Designing a minibinder against a DUF4332 domain-containing protein

The binder covers a patch of helices and loops on a DUF4332 domain-containing protein from Pseudomonadota, where hydrophobic side chains lie among polar and charged ones.

Target sequence: MSNVQTLPGAFPLHEDKDFLTESEWVIFKLLCRPVSSFADSDAAELSAATGNQVTPERCDELIRITRIHQLAGLGSWISRILAQAGLSERDMLELSPDTITDRVNRKLGYRLCNDATSRALAALQQQWINSNTAQQH

Starting binder, 67 residues: QRAGPEHLFEALDLLAHARDAERIGDDASVERKIRRFREIQRLYPDSEDLQSLSEAFERFVRRWRAR

Predicted complex (target, then binder):
Amino acid sequence: MSNVQTLPGAFPLHEDKDFLTESEWVIFKLLCRPVSSFADSDAAELSAATGNQVTPERCDELIRITRIHQLAGLGSWISRILAQAGLSERDMLELSPDTITDRVNRKLGYRLCNDATSRALAALQQQWINSNTAQQH
Amino acid sequence: QRAGPEHLFEALDLLAHARDAERIGDDASVERKIRRFREIQRLYPDSEDLQSLSEAFERFVRRWRAR
């Protein structure tokens, strides 16, 4: 994906607009800051680079979205909702699936996530945890 | 067969992105999302886990086509 030659206005990828407003996309494009780099960023420094046009609070949210989206099996839309519900990557590893899905449903104001979603999330959590444990060797 | 967790979350994302594409009038994107969702349904034709998402998806398609 990141290795694909792009035309003006096509890079970063179309999916990056799932996280960013139009104005944010323009700002970060001008700063040469791809969304993929947000995971390693500091919120205050990222905001300062924009002249605080993107607030530190919003930059923290974008960083959390990006870190959550790096977890295998989560798409861009749900990663944004999880972050907007106040969850971090660490929370995704540590909280029960039912707690996580309840947070999503409360954020949305309707029941999107059900028992099937919770079971799927439990399976993904085990995969994420197993990946971390294997790296300890 | 039970749908893999990645396909369940992909289906969820597709429905949400289709709703977003509808709001901005991007009919081509809606059609692409519908096509992919149906591919997942074909992979797991008997999945109870996908049933509620499939019901919500069919409701979305009916509304979108009626507009």

All structures and binding outcomes here are computed predictions, and none has been measured in an experiment.

Below, numbered positions belong to the binder, while names such as W77 belong to the target unless marked otherwise. At the start, the binder's first helix runs from around L124 to W77, and its third helix meets N114, A116 and R119. Each step is compared with the working design, the best one so far.

What comes of changing P to I at position 5, F to T at position 9 and H to K at position 17? The result is a large predicted loss, with no reliable placement of the binder. In the starting first helix, the proline rests on A120, A123 and L124, the phenylalanine sits among L74, I78, L121 and L124, and the histidine hydrogen-bonds to S76. Threonine probably fills the hydrophobic site poorly, though any of the changes could contribute.

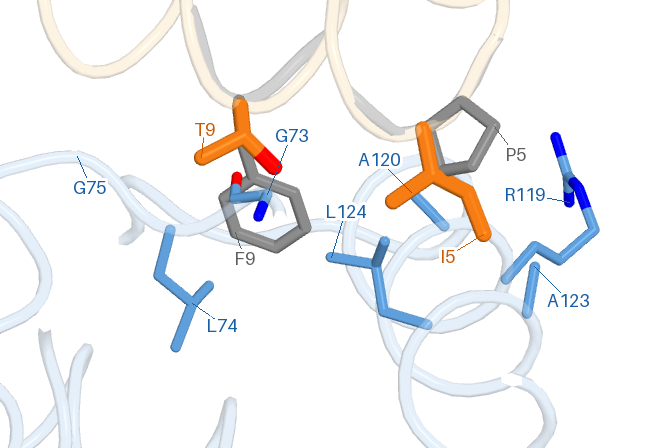
F to T at position 9 and P to I at position 5, overlaid on the earlier pose near L74, A120 and L124, with old side chains gray, new ones orange and target residues blue. Here and below, any dashes link polar atoms that lie close in one sampled model; the discussion ignores those that don't recur across predictions.

How does the binder fare with E to P at position 6, D to E at position 20 and D to P at position 49? It shows a predicted loss. Position 6 leaves G73 and L124, position 49 gives up its salt bridge to R119, and the binder shifts, although the new glutamate lies against W77. The prolines may also disturb their helices.

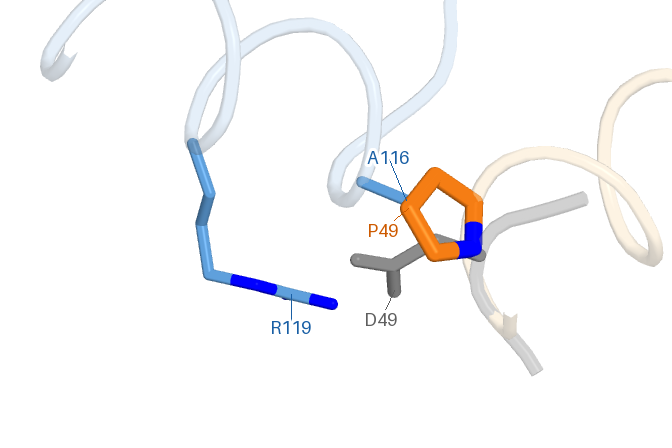
D to P at position 49, beside A116 and R119.

What about D to A at position 13, H to R at position 17 and L to A at position 50? A loss is predicted. Arginine forms a salt bridge with D18, but alanine cannot keep the aspartate's hydrogen bonds to the backbone of S76, W77 and I78. The binder moves, drawing its L12 away from W77 and I78. Position 50 has no lasting contact in either form.

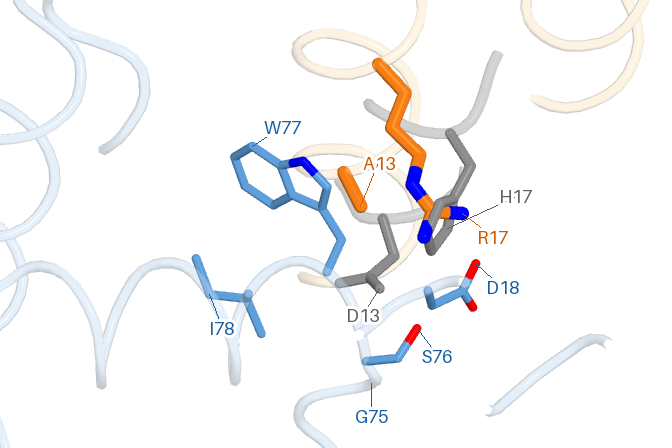
H to R at position 17 and D to A at position 13, near D18, S76 and W77.

What does H to R at position 17 do alone? It brings a large predicted loss. Histidine touches D18 and W77 and bonds to S76, whereas the arginine variant finds no dependable pose. The contacts do not explain why this fares worse than the previous step.

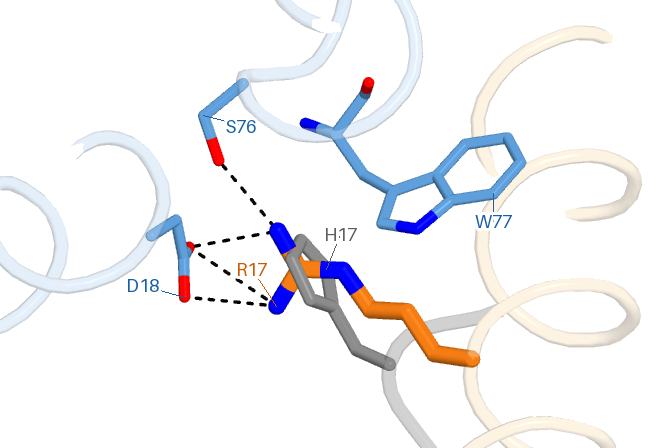
H to R at position 17, with D18, S76 and W77.

What follows from L to Y at position 8, D to A at position 13 and A to G at position 16? This step gives a large predicted gain and becomes the working design. Where leucine meets only A116, tyrosine also covers T117 and A120 and hydrogen-bonds to T117. Position 13 loses its bonds to the target backbone, and position 16 only grazes W77, but the binder's L15, R19 and D20 now reach L112, Y110 and W77, respectively. The ring may anchor the helix while the smaller residues let it settle, though their effects are not separated here.

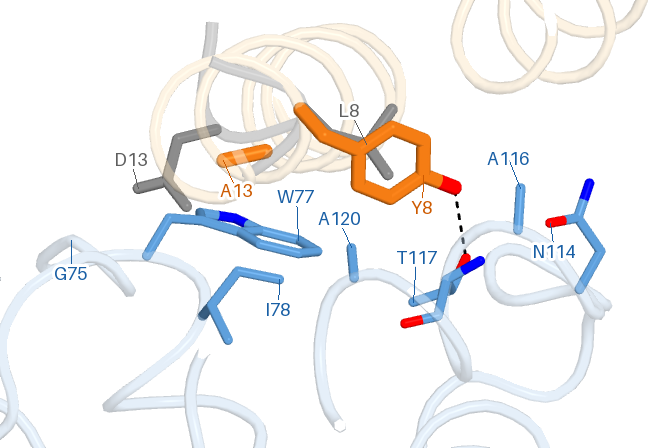
L to Y at position 8 and D to A at position 13, near W77, A116, T117 and A120.

What happens with Y to K at position 8, L to Y at position 15 and R to L at position 19? The prediction is a large loss, and the bound arrangement becomes uncertain. The replaced residues lie against T117, L112 and Y110, respectively. Putting a charge in place of the ring at position 8 is a plausible cause.

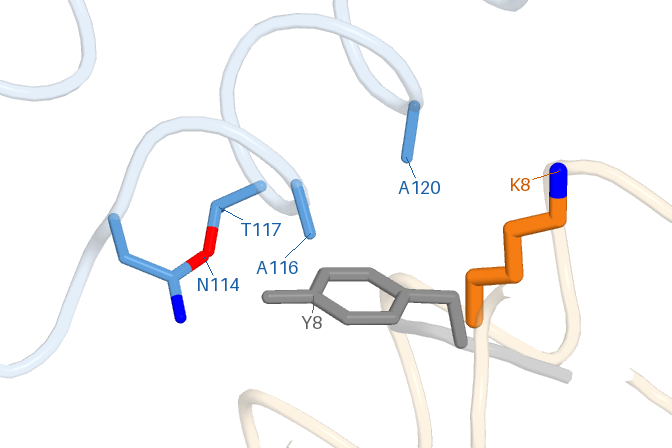
Y to K at position 8, beside N114, A116, T117 and A120.

How do E to R at position 6, Y to L at position 8 and R to L at position 19 compare? Together they make a large predicted loss. Positions 6 and 19 still touch G73 and Y110, but leucine at position 8 keeps only A120, leaving A116 and T117. That points to the missing ring, without isolating it.

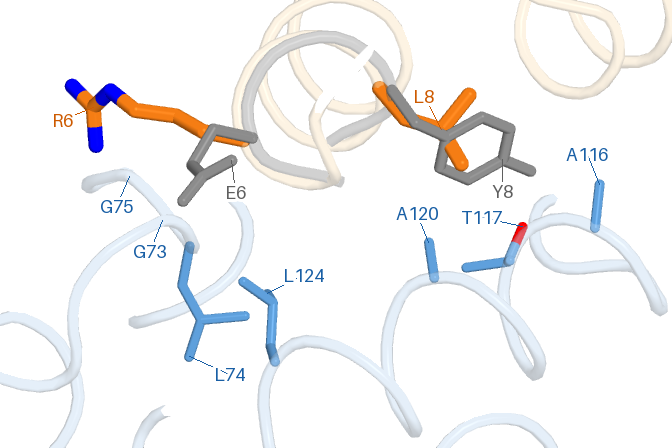
Y to L at position 8 and E to R at position 6, near G73, T117 and A120.

What is the effect of A to L at position 13, L to S at position 15 and R to Q at position 19? A large predicted loss follows, with no convincing pose. Leucine may crowd W77 where alanine fits, and serine offers L112 little hydrophobic surface. The arginine that rests on Y110 is also gone.

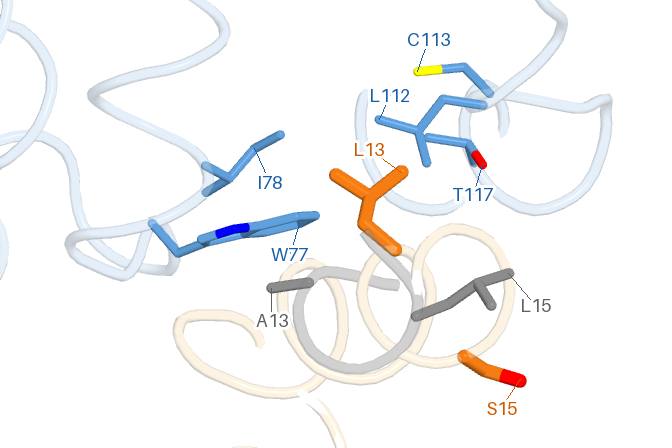
A to L at position 13 and L to S at position 15, near W77, I78 and L112.

And L to V at position 12, A to L at position 13 and S to A at position 52? These also give a large predicted loss and leave the binder's placement unclear. Valine may fall short of L112, leucine may again crowd W77, and alanine lacks the hydroxyl that bonds to N114.

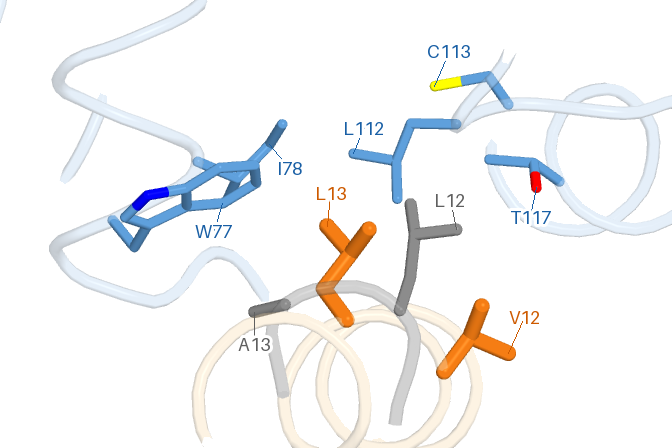
A to L at position 13 and L to V at position 12, near W77, I78 and L112.

What comes of L to Y at position 12, H to Y at position 17 and R to Q at position 19? The predicted loss is large. The original residues meet L112, W77 and Y110, respectively, and the variant has no trustworthy pose to compare. Tyrosine may be too bulky for position 12.

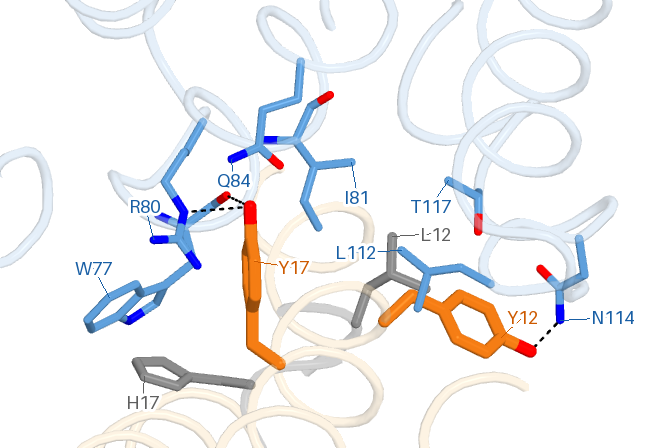
L to Y at position 12 and H to Y at position 17, near W77, R80 and L112.

How does H to R at position 17 fare in the present working design? This time it yields a predicted gain and is carried forward. Histidine here touches only W77, while arginine keeps that contact and adds a salt bridge to D18 and a hydrogen bond to S76. The same change is a large predicted loss in the starting binder, so the changes at positions 8, 13 and 16 probably alter how the long side chain can be accommodated.

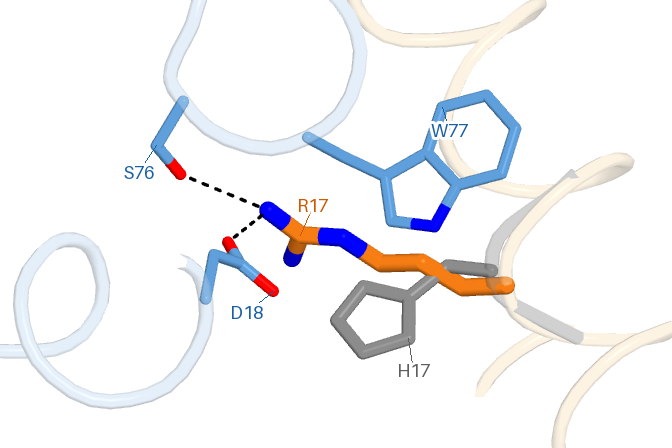
H to R at position 17, beside D18, S76 and W77.

What about G to D at position 16, D to E at position 49 and S to N at position 52? They produce a large predicted loss. The new aspartate bonds to W77 and the glutamate keeps the bridge to R119, but position 52 loses its bond to N114. The binder's L15, R17 and R19 also let go of L112, S76 and Y110, perhaps because a larger residue at position 16 props the helix away.

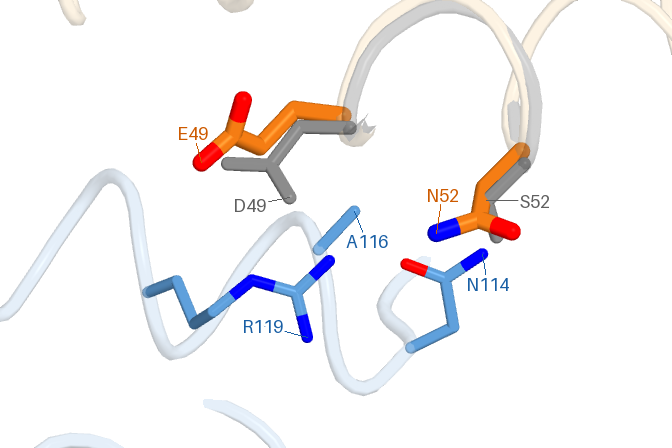
D to E at position 49 and S to N at position 52, near N114, A116 and R119.

What does D to E at position 20 do alone? Predicted binding is essentially unchanged, and aspartate stays. Both acids hydrogen-bond to W77 and pair with R80, and glutamate's extra packing against W77 adds no clear benefit.

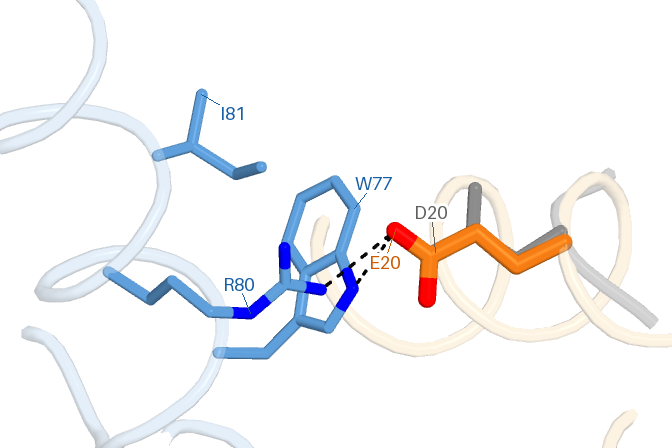
D to E at position 20, beside W77, R80 and I81.

What follows from F to E at position 9, L to F at position 12 and G to V at position 16? The outcome is a large predicted loss, without a settled pose. Glutamate would put a charge among L74, L121 and L124, which is usually costly. The other changes add bulk where leucine meets I78 and L112 and where glycine skims W77.

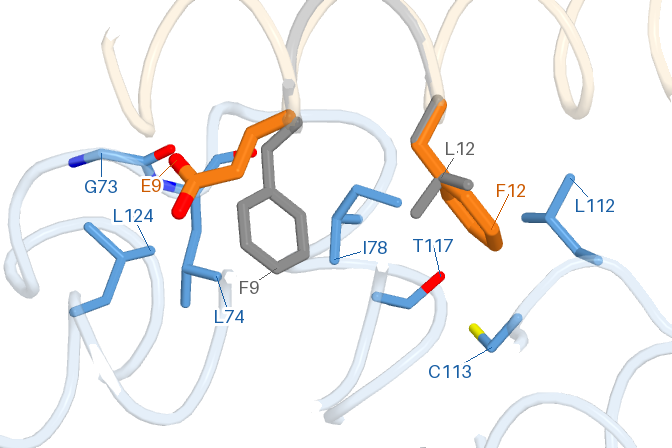
F to E at position 9 and L to F at position 12, overlaid on the earlier pose near L74, I78, L112 and L124.

How does D to Q at position 20 compare? It is a predicted loss. Neutral glutamine only brushes R80, giving up both the salt bridge and the bond to W77. Since the similarly sized glutamate is tolerated, the negative charge seems to be what counts.

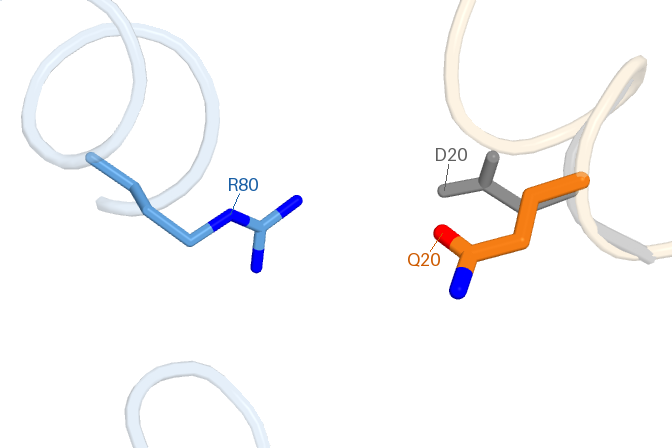
D to Q at position 20 beside R80, with the old binder overlaid on the new pose.

What happens with L to Y at position 15, R to V at position 19 and A to D at position 56? A predicted gain results, and all three join the working design. Positions 15 and 19 keep their contacts with L112 and Y110, while position 56, previously without a partner on the target, hydrogen-bonds to N114 from the third helix. The binder's Y8 also bonds to N114, and its R23 reaches Y110. The richer network around N114 may explain the gain, but no change is tested alone.

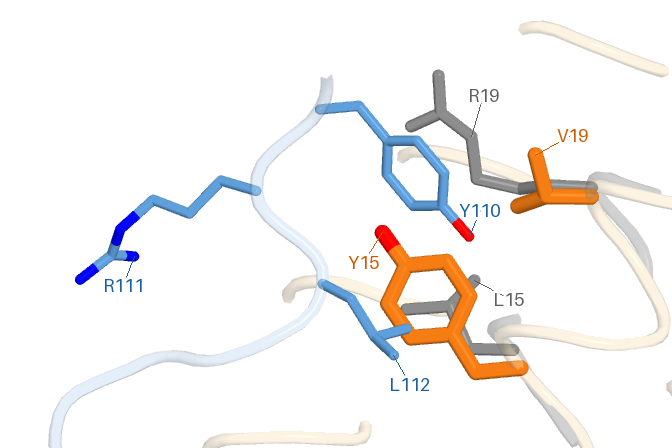
L to Y at position 15 and R to V at position 19, beside Y110, R111 and L112.

What is the effect of Y to F at position 8? The prediction hardly moves, so tyrosine remains. Phenylalanine loses the hydrogen bonds to N114 and T117 yet still covers A116, T117 and A120. This suggests that the ring matters more than its hydroxyl.

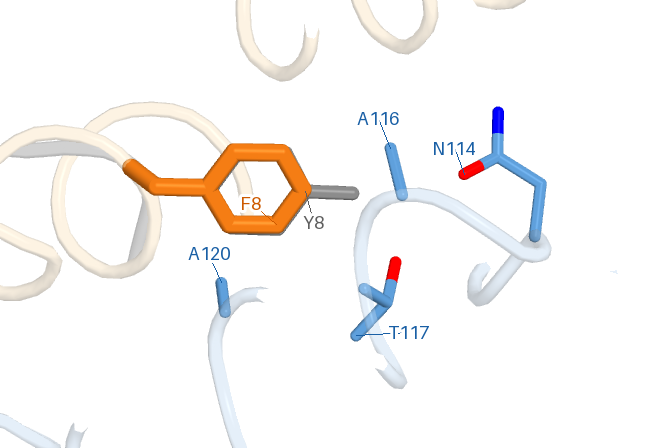
Y to F at position 8, with N114, A116, T117 and A120.

What about A to V at position 13, R to M at position 32 and D to L at position 49? There is no clear predicted gain or loss, and none is kept. Valine holds W77, though positions 12 and 13 both leave I78. Leucine trades the salt bridge for packing against A116, R119 and A120, which may compensate. Position 32, in the second helix, makes no regular contact.

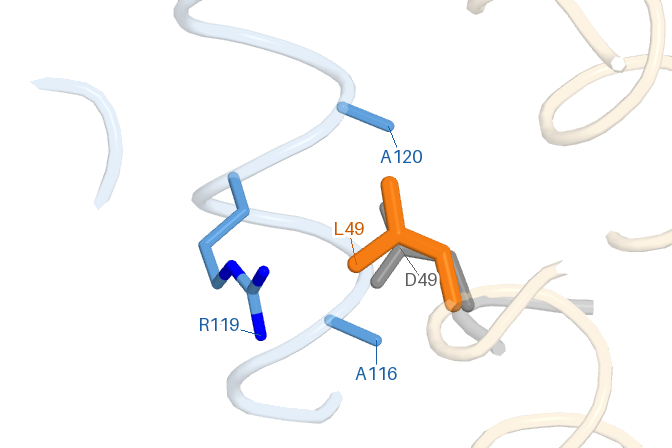
D to L at position 49, beside A116, R119 and A120.

What does S to R at position 29 do? Predicted binding stays about level, and serine is retained. Neither side chain at this second-helix site engages the target consistently.

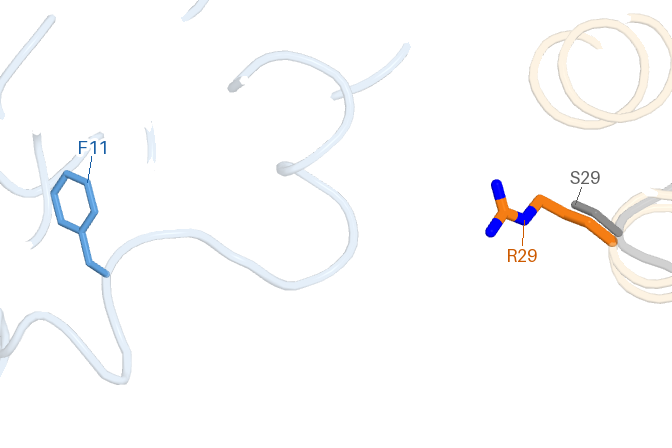
S to R at position 29, shown with the target's F11.

The best design overall is a large predicted gain over the start. This binder carries Y8, A13, Y15, G16, R17, V19 and D56 as its new residues.

Final sequence: QRAGPEHYFEALALYGRAVDAERIGDDASVERKIRRFREIQRLYPDSEDLQSLSEDFERFVRRWRAR

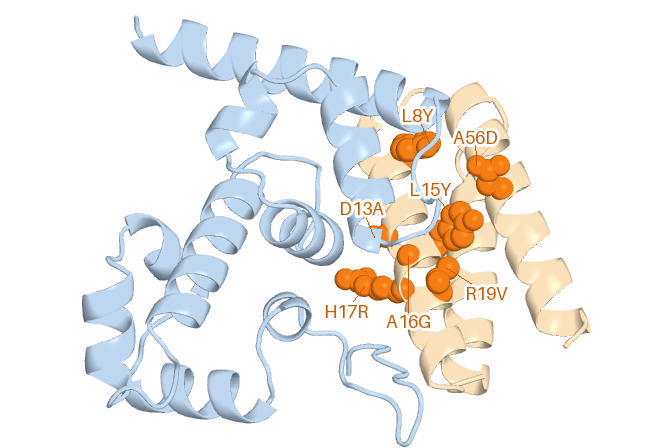
The whole final complex, with the target pale blue, the binder pale orange and side chains that differ from the start as orange spheres.

Against this target, the predictions favor an interface carried mainly by the binder's first helix. It has an aromatic ring at position 8 over A116, T117 and A120, phenylalanine at position 9 among L74, I78, L121 and L124, and leucine at position 12 against I78 and L112. Proline at position 5 and the side chains at positions 15 and 19 extend the packing from L124 to L112 and Y110. Small residues suit positions 13 and 16 beside W77, with valine tolerated at 13. In that setting, arginine at position 17 pairs with D18, and an acid at position 20 suits W77 and nearby R80. From the third helix, the favored design offers N114 hydrogen bonds at positions 52 and 56, while position 49 can meet R119 by charge or by packing.

The predictions argue against neutralizing position 20 or assuming that arginine at position 17 suits every version of the binder. Less certainly, since these changes come only in groups, they disfavor losing the ring at position 8, polar residues at position 9, replacing leucine at position 12, leucine at position 13, larger residues at position 16 and new prolines in the contacting helices.